The target is an Hpt domain-containing protein from Hypnocyclicus thermotrophus.

Target sequence: MVIIMTNEELKKIFLENNNKILNNLDKNNDNYRQAIHKLCSIAMCFDDDIVIDLSIEIAENKENKKLVKEKLDNLNNYIQINYKNY

Starting nanobody, numbered sequentially along the chain: QVQLVESGGGLVQAGGSLRLSCAASGAVSSLSLMTWFRQAPGKEREFVAAVILKVGIETYLPSVKGRFTISRDNAKNTVYLQMSSLKPEDTAVYYCGGFELSGGGSGIPKRYWGQGTQVTVSS

The predicted pose of the binder on its target:
């Protein structure tokens, strides 16, 4: 089966997953770990160096919740500015 | 600087298997991520698989998950893509990639590419 995803669907899934990370920052549970893993997968599909850079830095530092929050806010802002017509 | 050299491509029947290799040399400790991308004629480059070297997280394109496995041999600075259950739609040039995060001293992210290796899957 081939999964075809529009750019609009990719952006929606990315932002939804980012909200899952934000909603689970104060928890160290499976939802948080799964959302971090999914962040990397979605970021690779964007194939955008800035998206990849921020996403991988978050994944490498998933236990530093302040850093994760900060970088995720930057990532969300970047997506809203550079992909706003999606 | 990092150099990446792919090998292991070739012609294979549908349902068959191949193992691609990517040997990294140079400043390999600067890499945070090693990847496989592919590009079929007339199509855009497509992500296939990646591994985050520091934490070992592996990610895959949904259409290849369960069929392809990324792995590495740290002693050889080599990353592999084990491909099984190959389909004609997997036909492409496969590129190894490396990614250096912006925090690695230069202040900008750097991406490295190999020359590519052809994979052809016949029906």
């Amino acid at each position: 089966m081939v999964i075809i995803m529009t750019n609009e669907e990719l952006k929606k899934i990315f932002l939804e997953n980012n909200n899952k990370i934000l909603n689970n920052l104060d928890k160290n549970n499976d939802n948080y770990r799964q959302a971090i893993h999914k962040l990397c997968s979605i970021a690779m599909c964007f194939d955008d160096d800035i998206v990849i850079d921020l996403s991988i830095e978050i994944a490498e530092n998933k236990e530093n919740k302040k850093l994760v929050k900060e970088k995720l806010d930057n990532l969300n802002n970047y997506i809203q500015i550079n992909y706003k017509n999606y | 600087q990092v150099q990446l050299v792919e090998s292991g491509g070739g012609l294979v029947q549908a349902g068959g298997s191949l193992r691609l290799s990517c040997a990294a040399s140079g400043a390999v400790s600067s890499l945070s991520l090693m990847t496989w991308f592919r590009q079929a004629p007339g199509k855009e480059r497509e992500f296939v698989a990646a591994v985050i070297l520091k934490v070992g997280i592996e990610t895959y394109l949904p259409s290849v998950k369960g069929r392809f496995t990324i792995s590495r041999d740290n002693a050889k600075n080599t990353v592999y893509l084990q491909m099984s259950s190959l389909k004609p739609e997997d036909t492409a040039v496969y590129y190894c990639g490396g990614f250096e995060l912006s925090g690695g001293g230069s202040g900008i992210p750097k991406r490295y590419w190999g020359q590519g290796t052809q994979v052809t899957v016949s029906s």

All structures here were computed, and each effect on binding is a prediction drawn from a model's assessment of the interface, not a measurement.

The first variant made the edit L33->E in the binder's CDR1, and predicted affinity fell steeply. L33 had rested against the target's M44 and I56, whereas with glutamate the model found no reliable binding arrangement. Burying a carboxylate against these hydrophobic side chains was probably too costly. The starting design remained the incumbent.

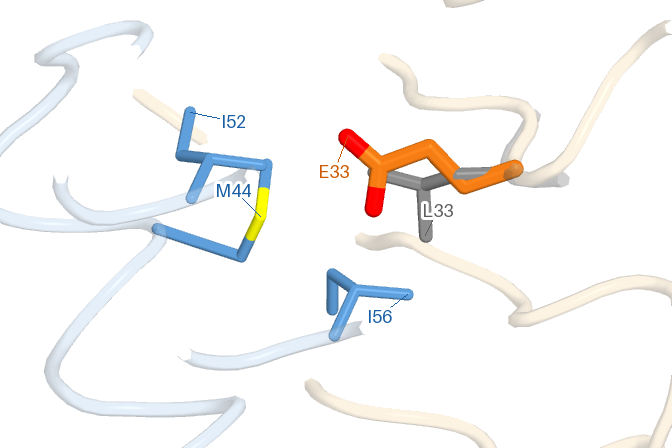
L33->E laid onto the earlier design's pose near target M44, I52 and I56, with the old side chain gray, the new one orange and target residues blue. Each close-up shows one of several predicted models, with close polar atoms joined by dashes; the description keeps to bonds found in a majority of the models.

K54->L in CDR2, together with F99->M in CDR3, ranked far worse. K54 had lain against target E60, and F99 against target D49, I52 and D53. The variant had no dependable pose, so the loss could not be traced to either the missing positive charge or the missing ring. Neither edit was kept.

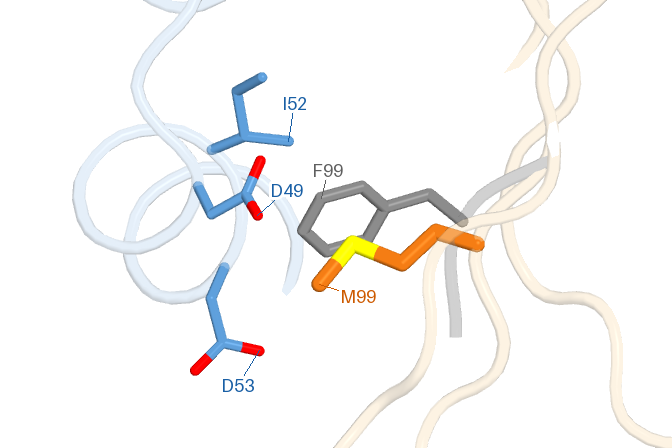
F99->M laid onto the earlier design's pose, with target D49, I52 and D53.

With L33->M and the CDR2 edit T59->M, the nanobody was more likely to bind, by the model. M33 preserved the leucine's contacts with target M44 and I56. T59 had only grazed the target, but M59 reached far enough to pack on its C40 and S41. A longer, flexible, nonpolar side chain plausibly filled that space better, although neither edit was tested alone. This variant became the incumbent.

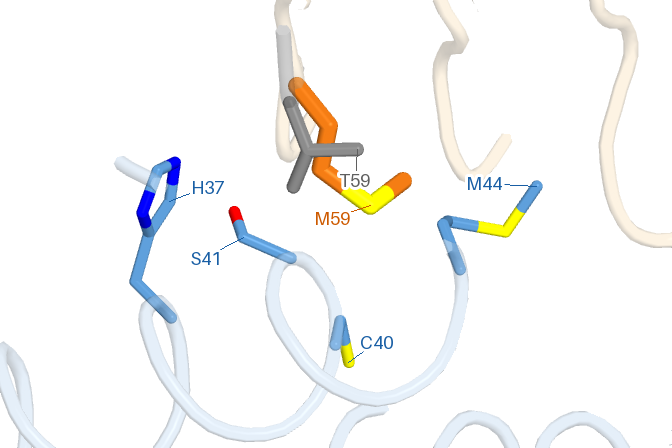
T59->M beside target H37, C40, S41 and M44.

Pairing S32->F in CDR1 with L101->S in CDR3 sent predicted affinity sharply down. S32 had sat at the fringe of target I56 and E60, while L101 had covered target D53 and I56. No credible complex emerged. Crowding by the new ring or loss of the leucine's packing could each have been responsible, and the incumbent stood.

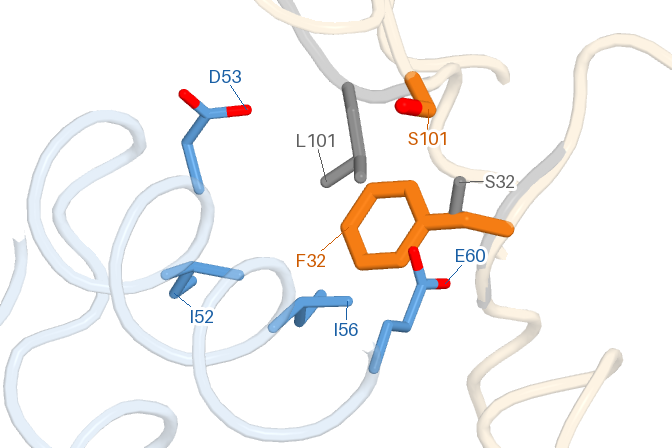
S32->F and L101->S laid onto the earlier design's pose, with target I52, D53, I56 and E60.

A variant carrying K54->R and F99->R ranked worse and was set aside. R54 stayed against target E60, and R99 formed salt bridges with target D49 and D53 while still touching target I52. However, position 99 no longer reached target I56, binder F37 left target M44, and binder S102 lost its hydrogen bonds to D53. The new charge pairs thus came with losses elsewhere.

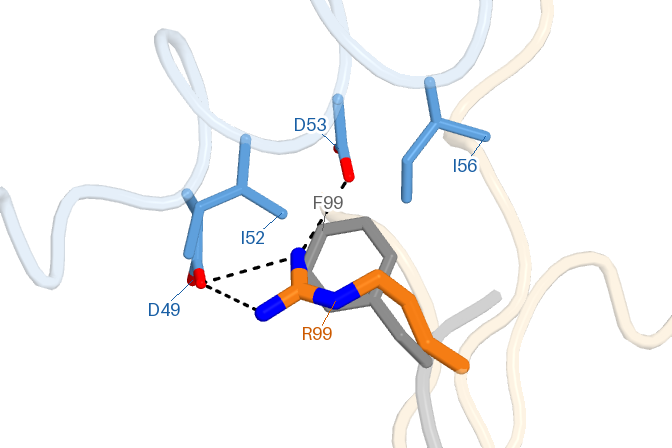
F99->R among target D49, I52, D53 and I56.

K54->R on its own made the nanobody far less likely to bind, by the model. Arginine lay against target E60 just as lysine had, so the contacts did not explain the drop. The result did suggest that positive charge alone was not enough here, and that F99->R had softened the loss in the preceding variant. Lysine was retained.

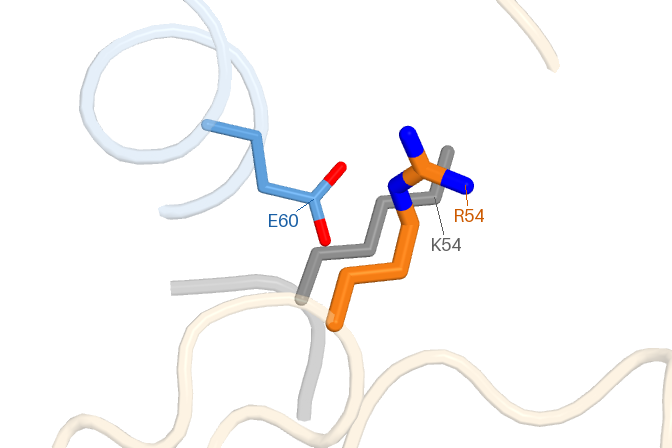
K54->R next to target E60.

The CDR2 edits K54->H and I57->T together ranked far below the incumbent. They replaced the lysine against target E60 with a shorter, mostly neutral residue, and the isoleucine against target H37 with a smaller, more polar one. The model could not place this variant with confidence, leaving the share of each edit unresolved.

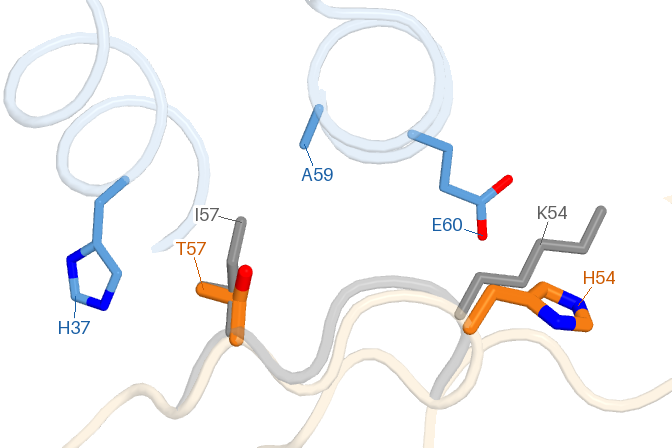
I57->T and K54->H laid onto the earlier design's pose, with target H37, A59 and E60.

Predicted affinity rose with E58->T in CDR2 and L101->R in CDR3. Like the leucine, R101 packed on target I56, and it added salt bridges to target D53 and E57. Arginine's hydrocarbon stem and charged tip seem well matched to a hydrophobic spot ringed by acids. T58 only brushed target H37, where E58 had made a backbone hydrogen bond, but the edit also removed a negative charge near an acidic surface. Either change may have helped, and both passed into the new incumbent.

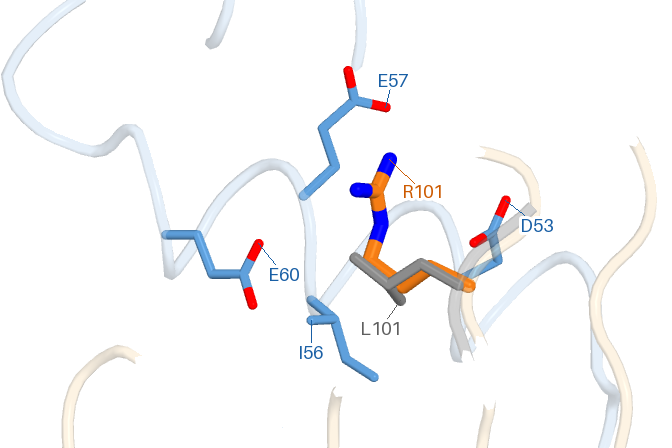
L101->R with target D53, I56, E57 and E60.

M59->W combined with R101->N lowered predicted affinity. The tryptophan kept methionine's contacts with target C40 and S41 and extended to M44. The asparagine hydrogen-bonded to target D53, including its backbone, but gave up the arginine's salt bridges and its packing on I56 and E57. That loss was a plausible cause, though the bulky ring could also have contributed. The incumbent was unchanged.

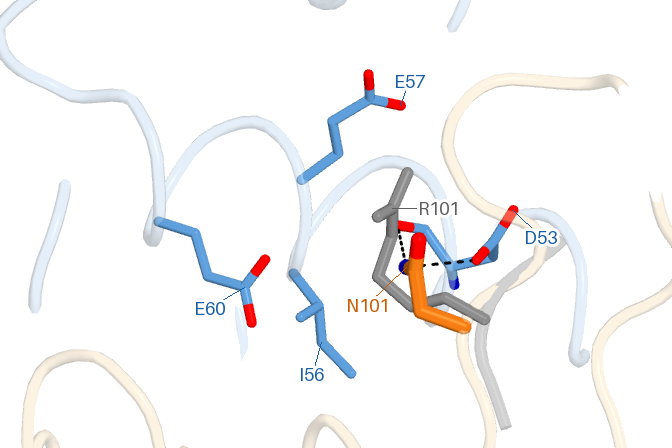
R101->N near target D53, I56, E57 and E60.

The single CDR2 edit I52->T ranked far worse. The binder's I52 had packed on target C40 and I56, whereas threonine made only a glancing contact with E60. Binder I57 also came away from target H37. Both isoleucine and threonine branch at the beta carbon, so the missing nonpolar bulk and the added hydroxyl were the likely problems. Isoleucine stayed.

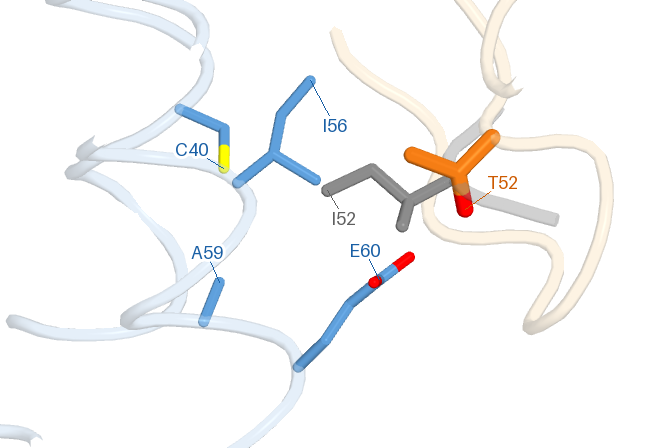
The binder's I52->T with target C40, I56, A59 and E60.

After I57->R, binding was much less likely, by the model. I57 had leaned on target H37, and the arginine variant settled into no trustworthy pose. A long, charged side chain may fit poorly where a compact hydrophobic one had met the histidine ring, however acidic the target is elsewhere. The edit was dropped.

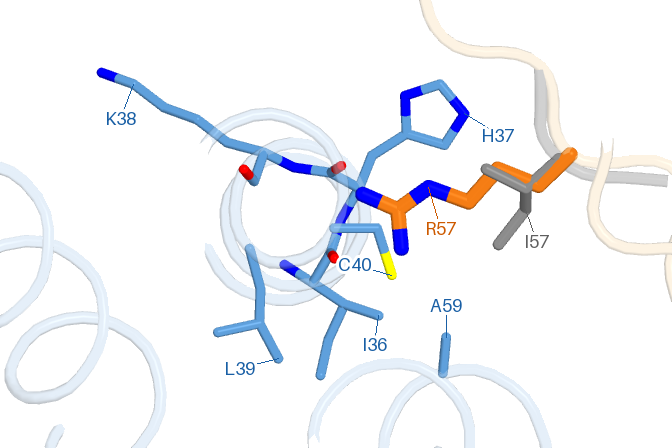
I57->R laid onto the earlier design's pose, with target H37, C40, A59 and nearby residues.

M33->F and F99->I, made together, brought a large fall in predicted affinity. M33 had contacted target M44 and I56, and F99 had spanned target D49, I52, D53 and I56. The variant's placement was too uncertain to interpret. Since both replacements were hydrophobic, shape was the more likely obstacle, whether the rigid ring at 33 or the early branch at 99. Neither was adopted.

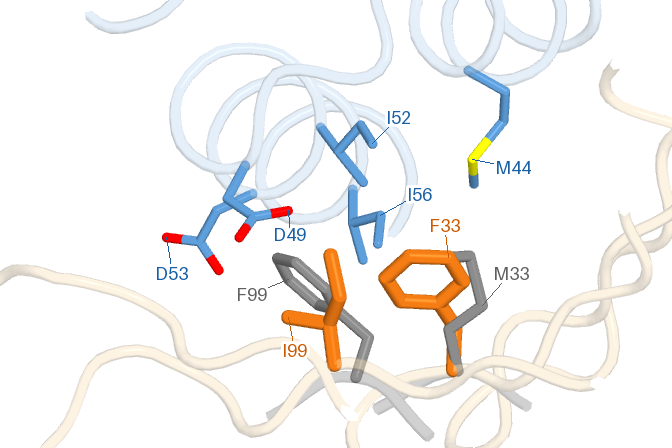
F99->I and M33->F with target M44, D49, I52, D53 and I56.

F99->L alone ranked better and gave a new incumbent. Leucine held on to target D49 and I52 but no longer reached D53 or I56. Around it, binder S32 gained contact with target I56 and binder M33 with target I52, while binder F37 left target M44. Binder R101 moved off D53 and I56, and in this design paired with target E60. The smaller side chain may have let CDR1 settle closer to the target's isoleucines.

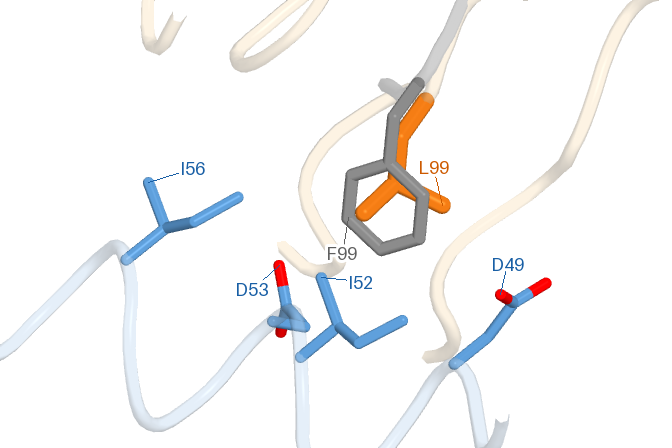
F99->L beside target D49, I52, D53 and I56.

Two tyrosines, M59->Y and S102->Y, left the nanobody far less likely to bind, by the model. Where M59 had by now been packing on target C40 and M44, Y59 also touched S41 and H37 and hydrogen-bonded to the H37 backbone. Yet binder I57 and T58 lost their hold on H37, and Y102 in CDR3 only skimmed target D53, to which serine had been hydrogen-bonded. The ring's wider reach evidently did not offset the disruption, and the incumbent held.

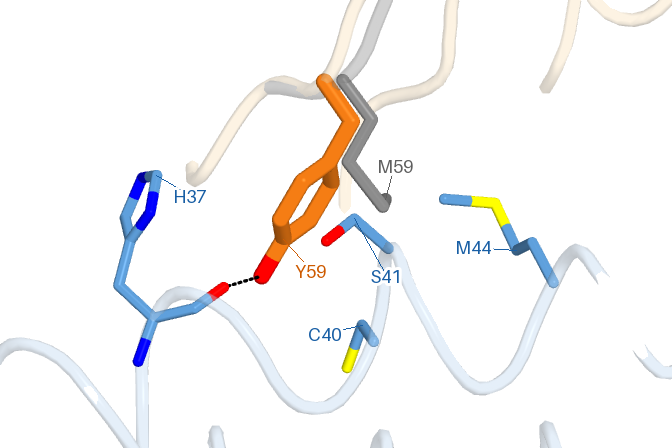
M59->Y with target H37, C40, S41 and M44.

The CDR3 pair S102->P and R111->S ranked much worse and was discarded. Proline, which has neither a hydroxyl nor a backbone NH, lost the hydrogen bonds to target D53 and made no lasting contact. S111 replaced the salt bridge to target D49 with hydrogen bonds. Framework residues F37 and R45 regained contact with target M44 and D47, respectively, but binder S32 and I57 slipped off the target. Weaker anchoring to the aspartates probably mattered, though the edits could not be separated.

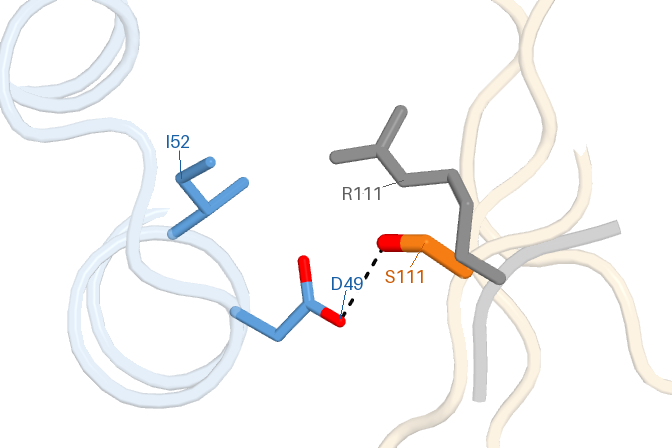
R111->S near target D49 and I52.

Predicted affinity fell with R101->G. Glycine removed the salt bridge to target E60 and left only a faint contact with D53. Binder S32 and M33 also lost their contacts with target I56 and I52, respectively. As a single edit, this showed that arginine contributed to the prediction, perhaps both by pairing with an acid and by keeping the loop less flexible. R101 remained.

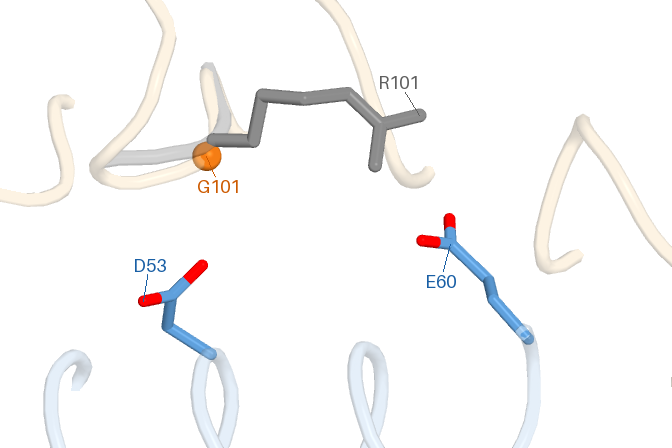
R101->G with target D53 and E60.

The conservative edits I57->L and L99->V also ranked below the incumbent. L57 kept target H37 and added C40, while V99 kept target I52 and exchanged D49 for I56. The binder's framework gained contacts with target M44 and D47, but its S32 left I56 and its V55 left E60. This redistribution offered no clear single cause, and neither edit was carried forward.

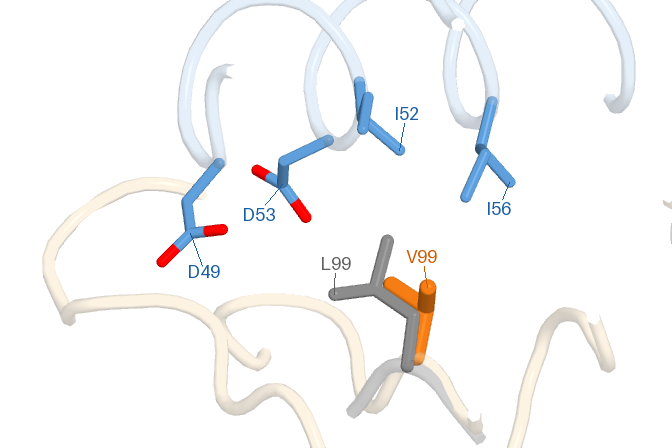
L99->V among target D49, I52, D53 and I56.

With L99->P and S102->K, the model judged binding far less likely. L99 had packed on target D49 and I52, and S102 had hydrogen-bonded to target D53, but the variant yielded no convincing complex. Proline may have distorted CDR3, or lysine may have been too long for the serine's close approach to D53 despite its complementary charge.

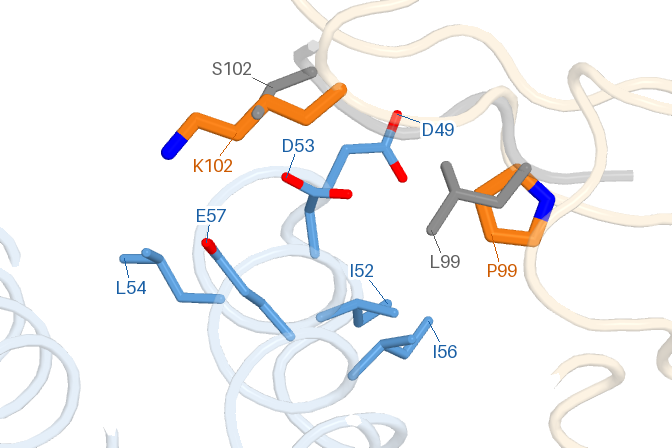
L99->P and S102->K with target D49, I52, D53, I56 and nearby residues.

The best design overall was therefore the incumbent carrying L33->M, E58->T, T59->M, F99->L and L101->R. It ranked far better than the starting nanobody, and its interface was predicted with confidence.

Final sequence: QVQLVESGGGLVQAGGSLRLSCAASGAVSSLSMMTWFRQAPGKEREFVAAVILKVGITMYLPSVKGRFTISRDNAKNTVYLQMSSLKPEDTAVYYCGGLERSGGGSGIPKRYWGQGTQVTVSS

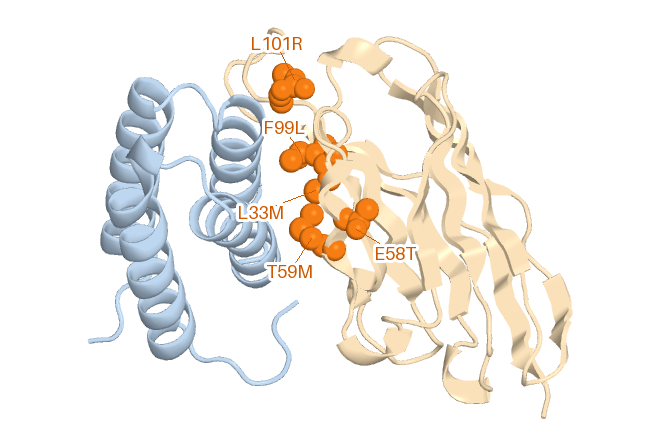
The whole final complex, with the target pale blue, the binder pale orange and the side chains that differ from the start shown as orange spheres.

The predictions favored a binder that covered the target's hydrophobic patch of C40, M44, I52 and I56 with closely fitting nonpolar side chains. In the binder these were chiefly methionine at 33 and 59, isoleucine at 52 and leucine at 99, supported by S32 and framework F47. At one edge, binder I57 lay against target H37, to which T58 made a backbone hydrogen bond.

Along the target's acidic rim, the predictions favored particular partners: arginine at binder position 101 and lysine at 54 toward E60, a small hydrogen-bonding serine at 102 toward D53, and arginine at 111 toward D49. The evidence for 102 and 111 came only from paired edits.

The clearest things to avoid, by the model, were an acid at binder position 33, a smaller polar residue at 52, arginine at 54 or 57, and removal of the side chain at 101. New aromatic rings at 32, 33, 59 or 102 and prolines at 99 or 102 appeared only in poorer variants, though always alongside another edit. Extra contacts or positive charge did not by themselves raise predicted affinity, and each side chain appeared to need the right size and shape for its place.